# Reshaping a minibinder for a bacterial helix-turn-helix regulator

The target is a bacterial helix-turn-helix transcriptional regulator, or possibly one domain of it. Its site combines hydrophobic side chains on helices with neighboring loops and several charged residues.

Target sequence: MLFCVAMKPYSHPEPQDVTLPTVMQALSDPCRIEILRALMEEGELACGDIPLDISKATRSHHFAVLREAGLVLTRTEGTRCMTSVRTEEMEKRFPGLLDLVMREKAKKTGKKPAAKSL

Starting minibinder, 66 residues: SPVTKSDVLKVIELGKKHSGERAEVFVRLADQVDTPEDYKLLLKFMKIFEKFEEVREIIERILAAA

Structure prediction before any mutation:
């Protein structure tokens, strides 16, 4: 097919090639947790439509990390990148993991004040 | 000293009195790895979701010794 050579589709790992350490590292960032939550709530979104106050380069990096961890699927639609969560495949590989992400608020590890009820 | 599966399971049990549902997820994750480095990573991952300082402090102590 001569017409397909000019575009390169996104590469996604096969579910059996995804490792737990890679997935855990991908989920160890509050921004990536927020991206996943938005995608799971909305289904599929254009990458630019997720309301994050971060640079375009940082946004692109986060989506690449999620994609390489097997958590999301990105397809092109015209000039837009549409992203969705690989829910069924990830649930089969890591039962309950995505539910944990949706249900539990990740604690920010930044410059929080000392806990008042220690 | 190397982080062991026993260390991970002890932390999971301590956190269980606060949330039993996520404990089952963490046990299944612990069953999928078998190196000290991966147990260490799993403890760091578990700490992200741990709200109770008692349990967080135990995790930090294990990680500092590793």
């Amino acid at each position: 097919m001569l017409f397909c050579v000019a575009m390169k589709p996104y590469s996604h790992p096969e579910p059996q090639d995804v490792t737990l350490p890679t997935v855990m590292q991908a989920l160890s960032d509050p921004c990536r947790i927020e991206i996943l939550r938005a995608l799971m709530e909305e289904g599929e979104l254009a990458c630019g439509d997720i309301p994050l106050d971060i640079s375009k380069a940082t946004r692109s990096h986060h989506f690449a990390v999620l994609r390489e961890a097997g958590l999301v699927l990105t397809r092109t639609e015209g000039t837009r990148c549409m992203t969705s969560v690989r829910t069924e495949e990830m649930e089969k590989r890591f039962p309950g993991l995505l539910d944990l992400v949706m249900r539990e608020k990740a604690k920010k590890t930044g410059k929080k004040p000392a806990a008042k009820s220690l | 000293s190397p982080v062991t599966k026993s260390d991970v399971l002890k932390v999971i049990e301590l956190g269980k009195k606060h949330s039993g549902e996520r404990a089952e997820v963490f046990v299944r994750l612990a069953d999928q790895v078998d190196t000290p480095e991966d147990y260490k990573l799993l403890l760091k991952f578990m700490k992200i979701f741990e709200k109770f300082e008692e349990v967080r402090e135990i995790i930090e102590r294990i990680l500092a010794a590793a």

The binder meets the site mainly through its second and third helices. Every structure and outcome here is a computed prediction, and none is an experimental measurement. Each step makes one or more replacements in the baseline, the best design so far, and is compared with it.

## Step 1: R28K/F45R

Binder Arg28, in helix 2, rests against target Pro95 and hydrogen-bonds to its backbone. Binder Phe45, in helix 3, contacts target Met24, Leu27, Leu97 and Leu100. What happens when they become lysine and arginine, respectively?

Result: The pair is predicted to destabilize the complex severely, and no reliable binding arrangement emerges. A charge among hydrophobic residues is a likely cause, though the shorter lysine may also contribute.

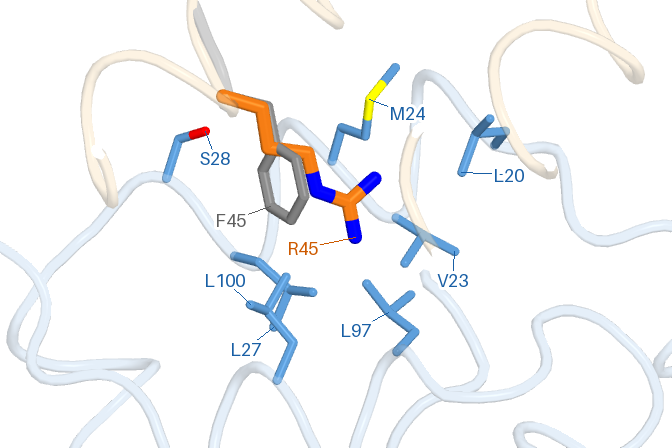
F45R is overlaid on the baseline pose near target Met24, Leu27, Leu97 and Leu100, with the old side chain gray, the new one orange and target residues blue. Here and below, any dashes link polar atoms that lie close in one sampled model; the text follows the consensus of the predictions, so the two can differ.

## Step 2: F49W

Binder Phe49, in helix 3, lies against target Leu100 and Glu104. How does the larger ring system of tryptophan fare?

Result: The variant ranks lower. Tryptophan keeps both contacts and adds target Ile33 and Val101, so contacts alone do not explain the drop. Its bulk may fit awkwardly here.

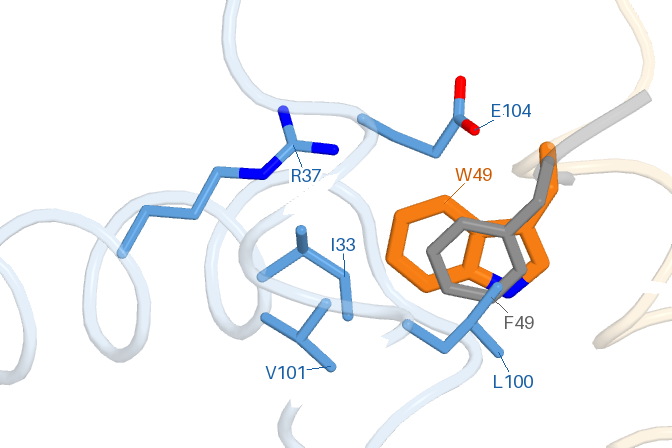
F49W is shown with target Ile33, Leu100, Val101 and Glu104.

## Step 3: D38I/K51E

Binder Asp38, in helix 3, meets target Pro21, while the binder's loop residue Lys51 grazes target Lys107. What follows from making the first hydrophobic and reversing the charge of the second?

Result: Together they are predicted to diminish binding greatly. Ile38 still meets Pro21, and Glu51 brushes target Lys105. Binder Leu41 loses Pro21 but gains a backbone hydrogen bond with target Ser28, and binder Ile48 reaches target Ile33. These shifts offer no clear explanation, and neither replacement can be singled out.

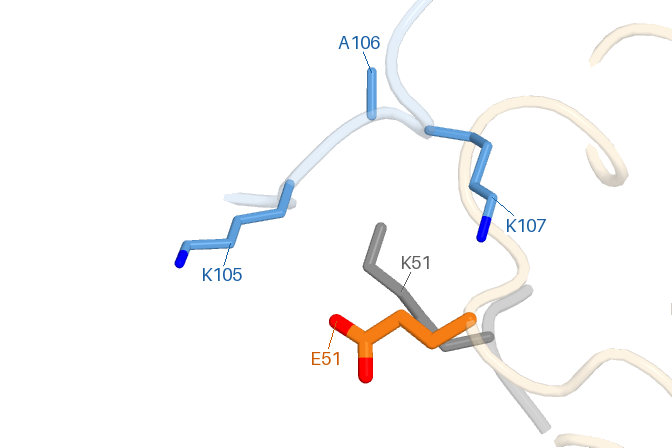
K51E appears beside target Lys105, Ala106 and Lys107.

## Step 4: F45K

Binder Phe45 sits among target Met24, Leu27, Leu97 and Leu100. Can lysine, a flexible hydrocarbon chain with a charged tip, stand in for the ring?

Result: This design ranks far lower and cannot be placed on the target with confidence. The lone replacement shows that position 45 matters in itself, probably because these nonpolar neighbors cannot compensate a charge for the water it loses.

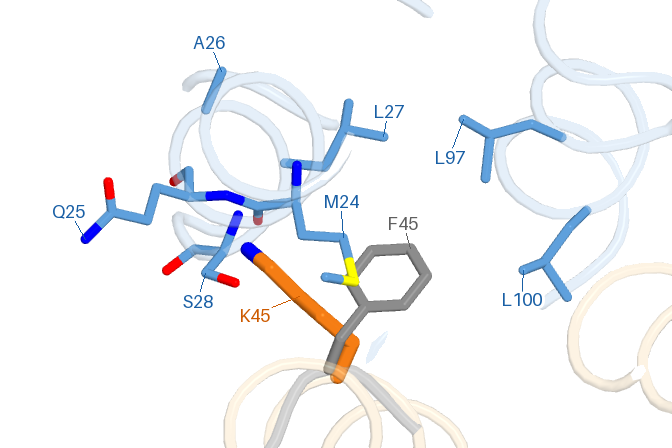
F45K is overlaid on the baseline pose among target Met24, Leu27, Leu97 and Leu100.

## Step 5: F49L

The ring of binder Phe49 touches target Leu100 and Glu104. What does leucine, smaller but still hydrophobic, do in its place?

Result: F49L is predicted to boost binding and joins the baseline. Leucine keeps Leu100 and gives up Glu104. Elsewhere, binder Ile48 gains target Asp29 and Pro30, while binder Phe45 loses target Met24. With leucine ahead of phenylalanine and tryptophan behind it, a plausible reading is that less bulk lets helix 3 settle more comfortably.

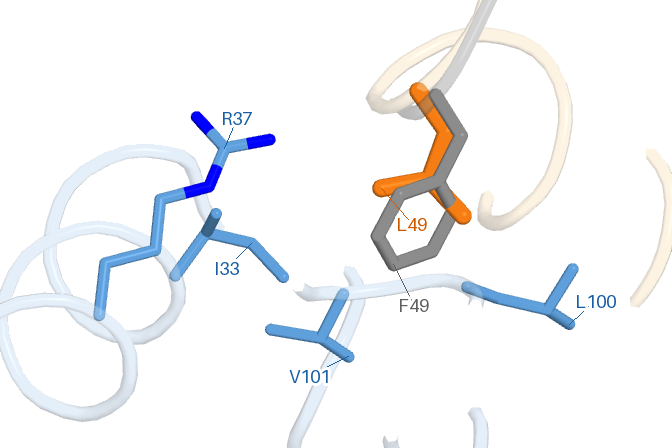
F49L is shown near target Ile33, Arg37, Leu100 and Val101, with the earlier binder overlaid on the variant's pose.

## Step 6: L49K

Binder Leu49 now leans on target Leu100. How does a positively charged lysine compare?

Result: Lysine is predicted to destabilize the complex sharply, leaving the binder's placement uncertain. Although target Glu104 is in the vicinity, this position appears to need hydrophobic contact more than a possible charge partner.

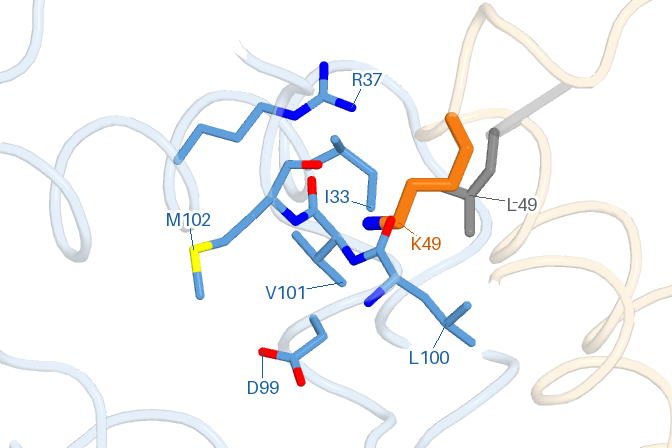
L49K is overlaid on the baseline pose near target Ile33, Arg37, Leu100 and Val101.

## Step 7: R28E/F45N

Binder Arg28 hydrogen-bonds to the backbone of target Pro95, and binder Phe45 contacts target Leu27, Leu97 and Leu100. What comes of glutamate at the first position and asparagine at the second?

Result: The combination ranks far lower, with no dependable pose to inspect. Glutamate cannot donate arginine's hydrogen bond, and small, polar asparagine cannot cover leucines as a ring does. Either loss could be responsible.

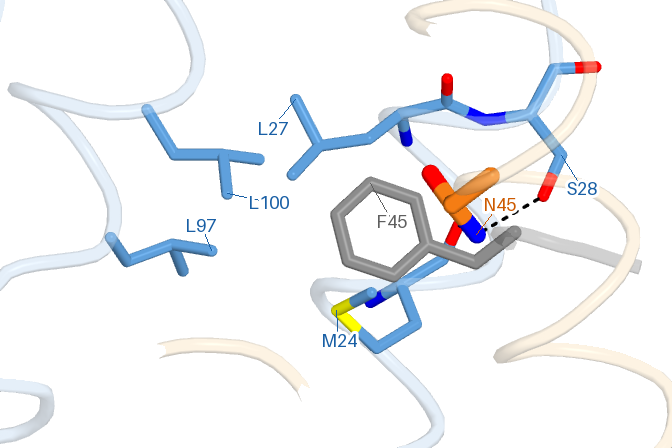
F45N is drawn with target Met24, Leu27, Leu97 and Leu100.

## Step 8: L42R/L49G

In binder helix 3, Leu42 touches target Met24 and Leu49 touches target Leu100. How does the design respond to arginine at 42 and glycine at 49?

Result: These replacements are predicted to diminish binding drastically, and no trustworthy arrangement is found. Arginine brings charge to a nonpolar contact, while glycine removes a side chain and tends to loosen helices. Both are plausible causes, but this step cannot separate them.

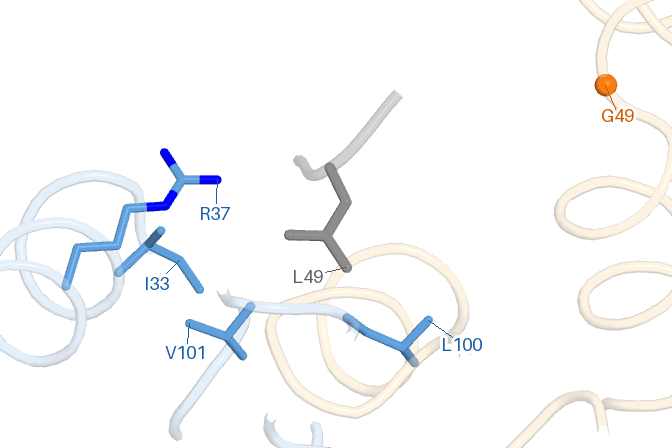
L49G is overlaid on the baseline pose beside target Ile33, Arg37, Leu100 and Val101.

## Step 9: V33Y/K44L

Binder Val33, in the loop between helices 2 and 3, contacts target Leu20 and Pro21. Binder Lys44, in helix 3, only skims target Ser28. What is the effect of tyrosine at 33 with leucine at 44?

Result: The design ranks much lower. Tyr33 keeps valine's partners and adds target Met24, while Leu44 stays marginal. Met24 loses binder Leu41 and Leu42 and regains binder Phe45. The tyrosine ring may disturb the packing around this methionine, although a cost from K44L cannot be excluded.

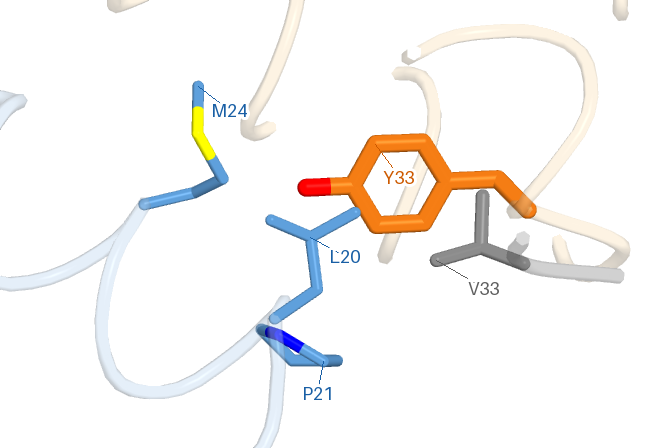
V33Y is shown with target Leu20, Pro21 and Met24.

## Step 10: R22Y

Binder Arg22, in helix 2, lies along target Leu100. How does an aromatic tyrosine serve there?

Result: R22Y is predicted to destabilize the complex substantially. Tyrosine retains Leu100 and adds target Arg103, so no lost contact accounts for the outcome. Arginine's flexibility or polar tip may supply something the rigid ring lacks.

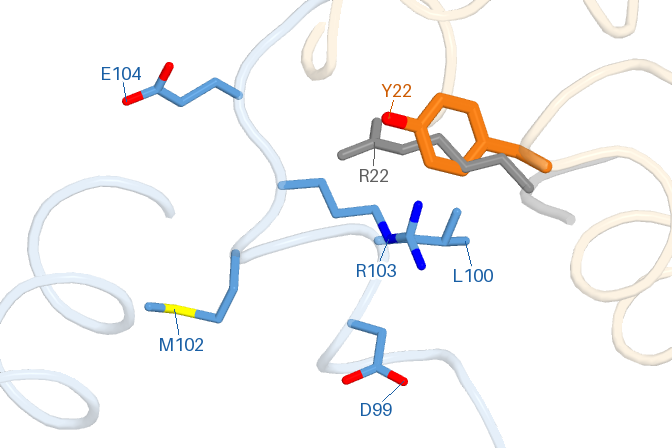
R22Y appears with target Asp99, Leu100, Arg103 and Glu104.

## Step 11: V33W

The binder's loop residue Val33 touches target Leu20 and Pro21. What happens when it alone changes, to tryptophan?

Result: Tryptophan is predicted to diminish binding by a wide margin. It contacts target Leu20 and Met24 but not Pro21. As in step 9, Met24 loses binder Leu42 and gains binder Phe45, which supports the idea that a large ring here intrudes on the packing of helix 3.

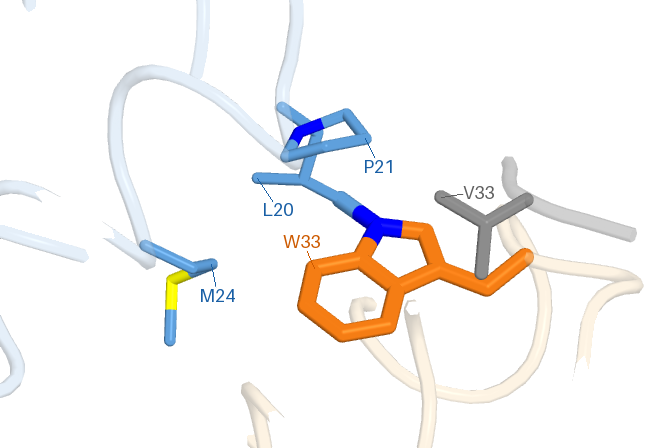
V33W is drawn beside target Leu20, Pro21 and Met24.

## Step 12: F26G

Binder Phe26, in helix 2, also rests on target Leu100. What follows when glycine removes its side chain?

Result: The variant ranks far lower. Gly26 makes no consistent target contact, although binder Leu49 picks up target Ile33 and Val101. The ring probably helps enclose Leu100, and glycine may also weaken the helix.

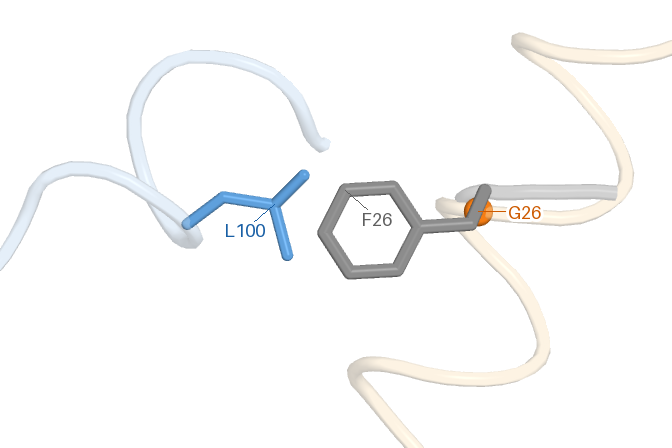
F26G is shown next to target Leu100.

## Step 13: R22L

Binder Arg22 contacts the hydrophobic target residue Leu100. How does leucine compare as its partner?

Result: Leucine is predicted to diminish binding, though less than tyrosine does. It keeps Leu100 and adds target Asp99, whose charge it cannot complement. Both replacements at 22 preserve contact with Leu100, suggesting that arginine contributes more than nonpolar surface.

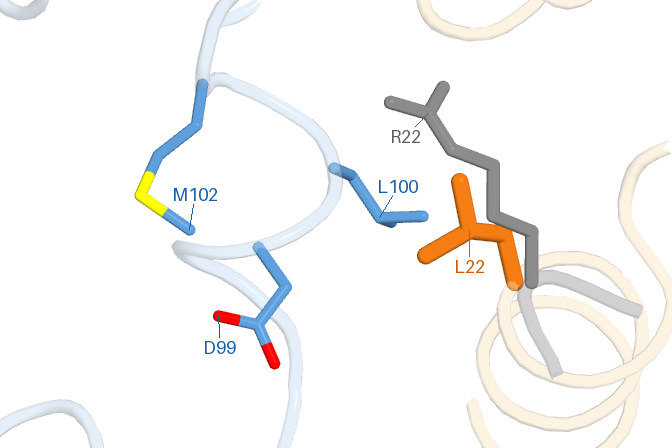
R22L appears with target Asp99, Leu100 and Met102.

## Step 14: Q32M/I48V

In the baseline, Gln32 of binder helix 2 touches target Leu20, and Ile48 of binder helix 3 spans target Ser28, Asp29, Pro30 and Ile33. What do methionine at 32 and the shorter valine at 48 bring?

Result: The pair is predicted to stabilize the complex, and both are carried forward alongside F49L. Met32 contacts target Leu20 and Phe94, while Val48 keeps isoleucine's partners. Target Leu97 passes from binder Phe45 to binder Leu29, Phe45 gains a backbone hydrogen bond with target Ser28, and binder Val33 loses target Pro21. Methionine plausibly suits its nonpolar neighbors, and valine may ease the fit, but their contributions are not isolated.

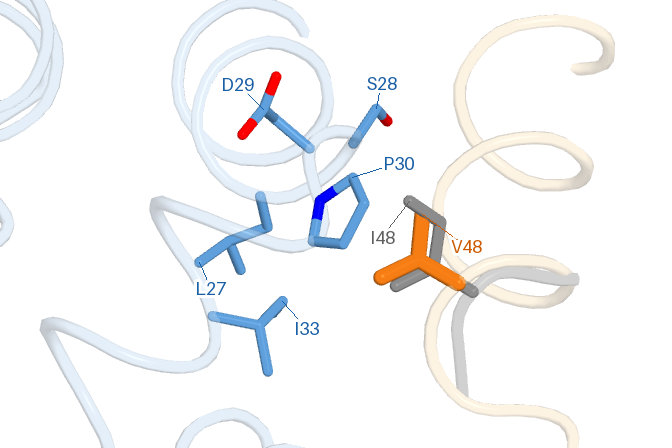
I48V is shown with target Ser28, Asp29, Pro30 and Ile33.

## Step 15: V25L

Binder Val25, in helix 2, sits against target Gly96 and Leu100. What difference does leucine, one carbon larger, make?

Result: V25L is predicted to destabilize the complex greatly, and the binder has no well-defined position. Because glycine lacks a side chain, valine probably lies close to the target's backbone, leaving little room for a longer residue.

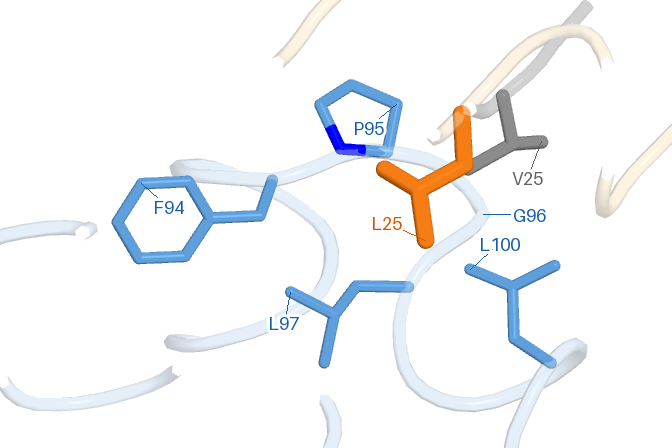
V25L is overlaid on the baseline pose near target Pro95, Gly96, Leu97 and Leu100.

## Step 16: V33L/K44N

Binder Val33 now contacts target Leu20, and binder Lys44 makes glancing contact with target Ser28. How do leucine at 33 and asparagine at 44 fare?

Result: The variant ranks about level with the baseline, which stays unchanged. Leu33 touches target Leu20 and Pro21, and Asn44 remains peripheral. Position 33 seems to accommodate a modest aliphatic side chain more readily than a large ring, though the two replacements could offset each other.

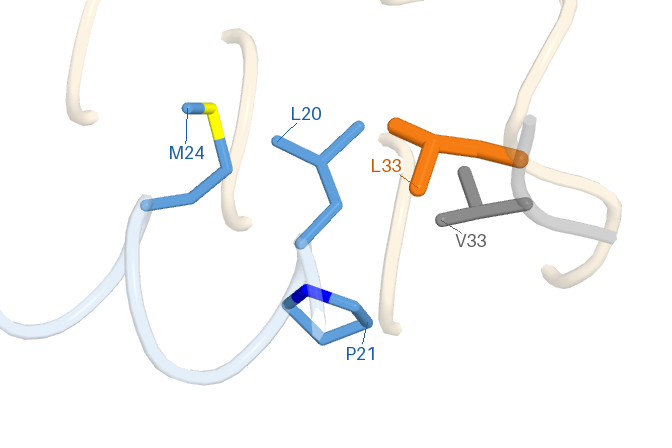
V33L is drawn with target Leu20, Pro21 and Met24.

## The design with Q32M/I48V/F49L

The best design overall comes from step 14. It ranks far higher than the starting binder, and its interface is predicted with confidence.

Final sequence: SPVTKSDVLKVIELGKKHSGERAEVFVRLADMVDTPEDYKLLLKFMKVLEKFEEVREIIERILAAA

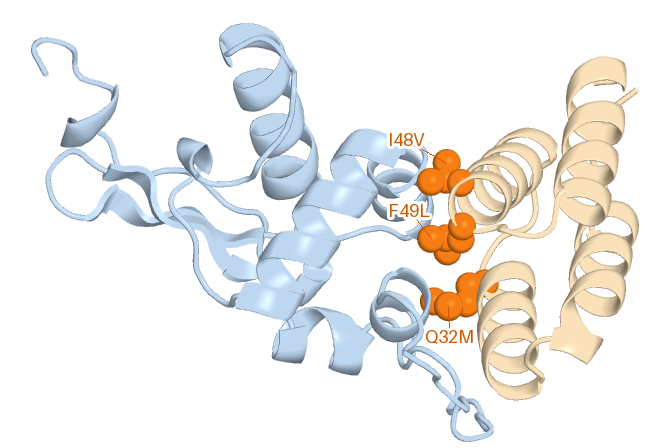
The whole final complex has the target in pale blue, the binder in pale orange and the Q32M/I48V/F49L side chains as orange spheres.

## What this target wants from a binder

The predictions favor a closely fitted hydrophobic face around target Leu100, formed by binder Arg22, Val25, Phe26, Phe45 and Leu49. They favor keeping the rings at 26 and 45, compact valine at 25 opposite target Gly96, and leucine over an aromatic residue at 49.

Binder Leu29, Met32 and Val33 gather around target Leu20, binder Leu41 and Leu42 cover target Met24, and binder Val48 lies over target Ser28, Asp29, Pro30 and Ile33. Nonpolar side chains of moderate size appear to suit these patches, with Met32 and Val48 supported only as a pair.

Polar contacts complete the modelled interface. Binder Arg22 and Arg28 hydrogen-bond to the backbones of target Leu100 and Pro95, respectively, and binder Lys51 forms a salt bridge with target Glu104. Of these, only Arg22 is tested alone, and it outranks both leucine and tyrosine.

In the binder, the predictions argue against lysine at 45 or 49, glycine at 26, extra length at 25 and large rings at 33. Several lower-ranking variants touch additional target residues, so side-chain size and chemistry are better guides here than added contacts.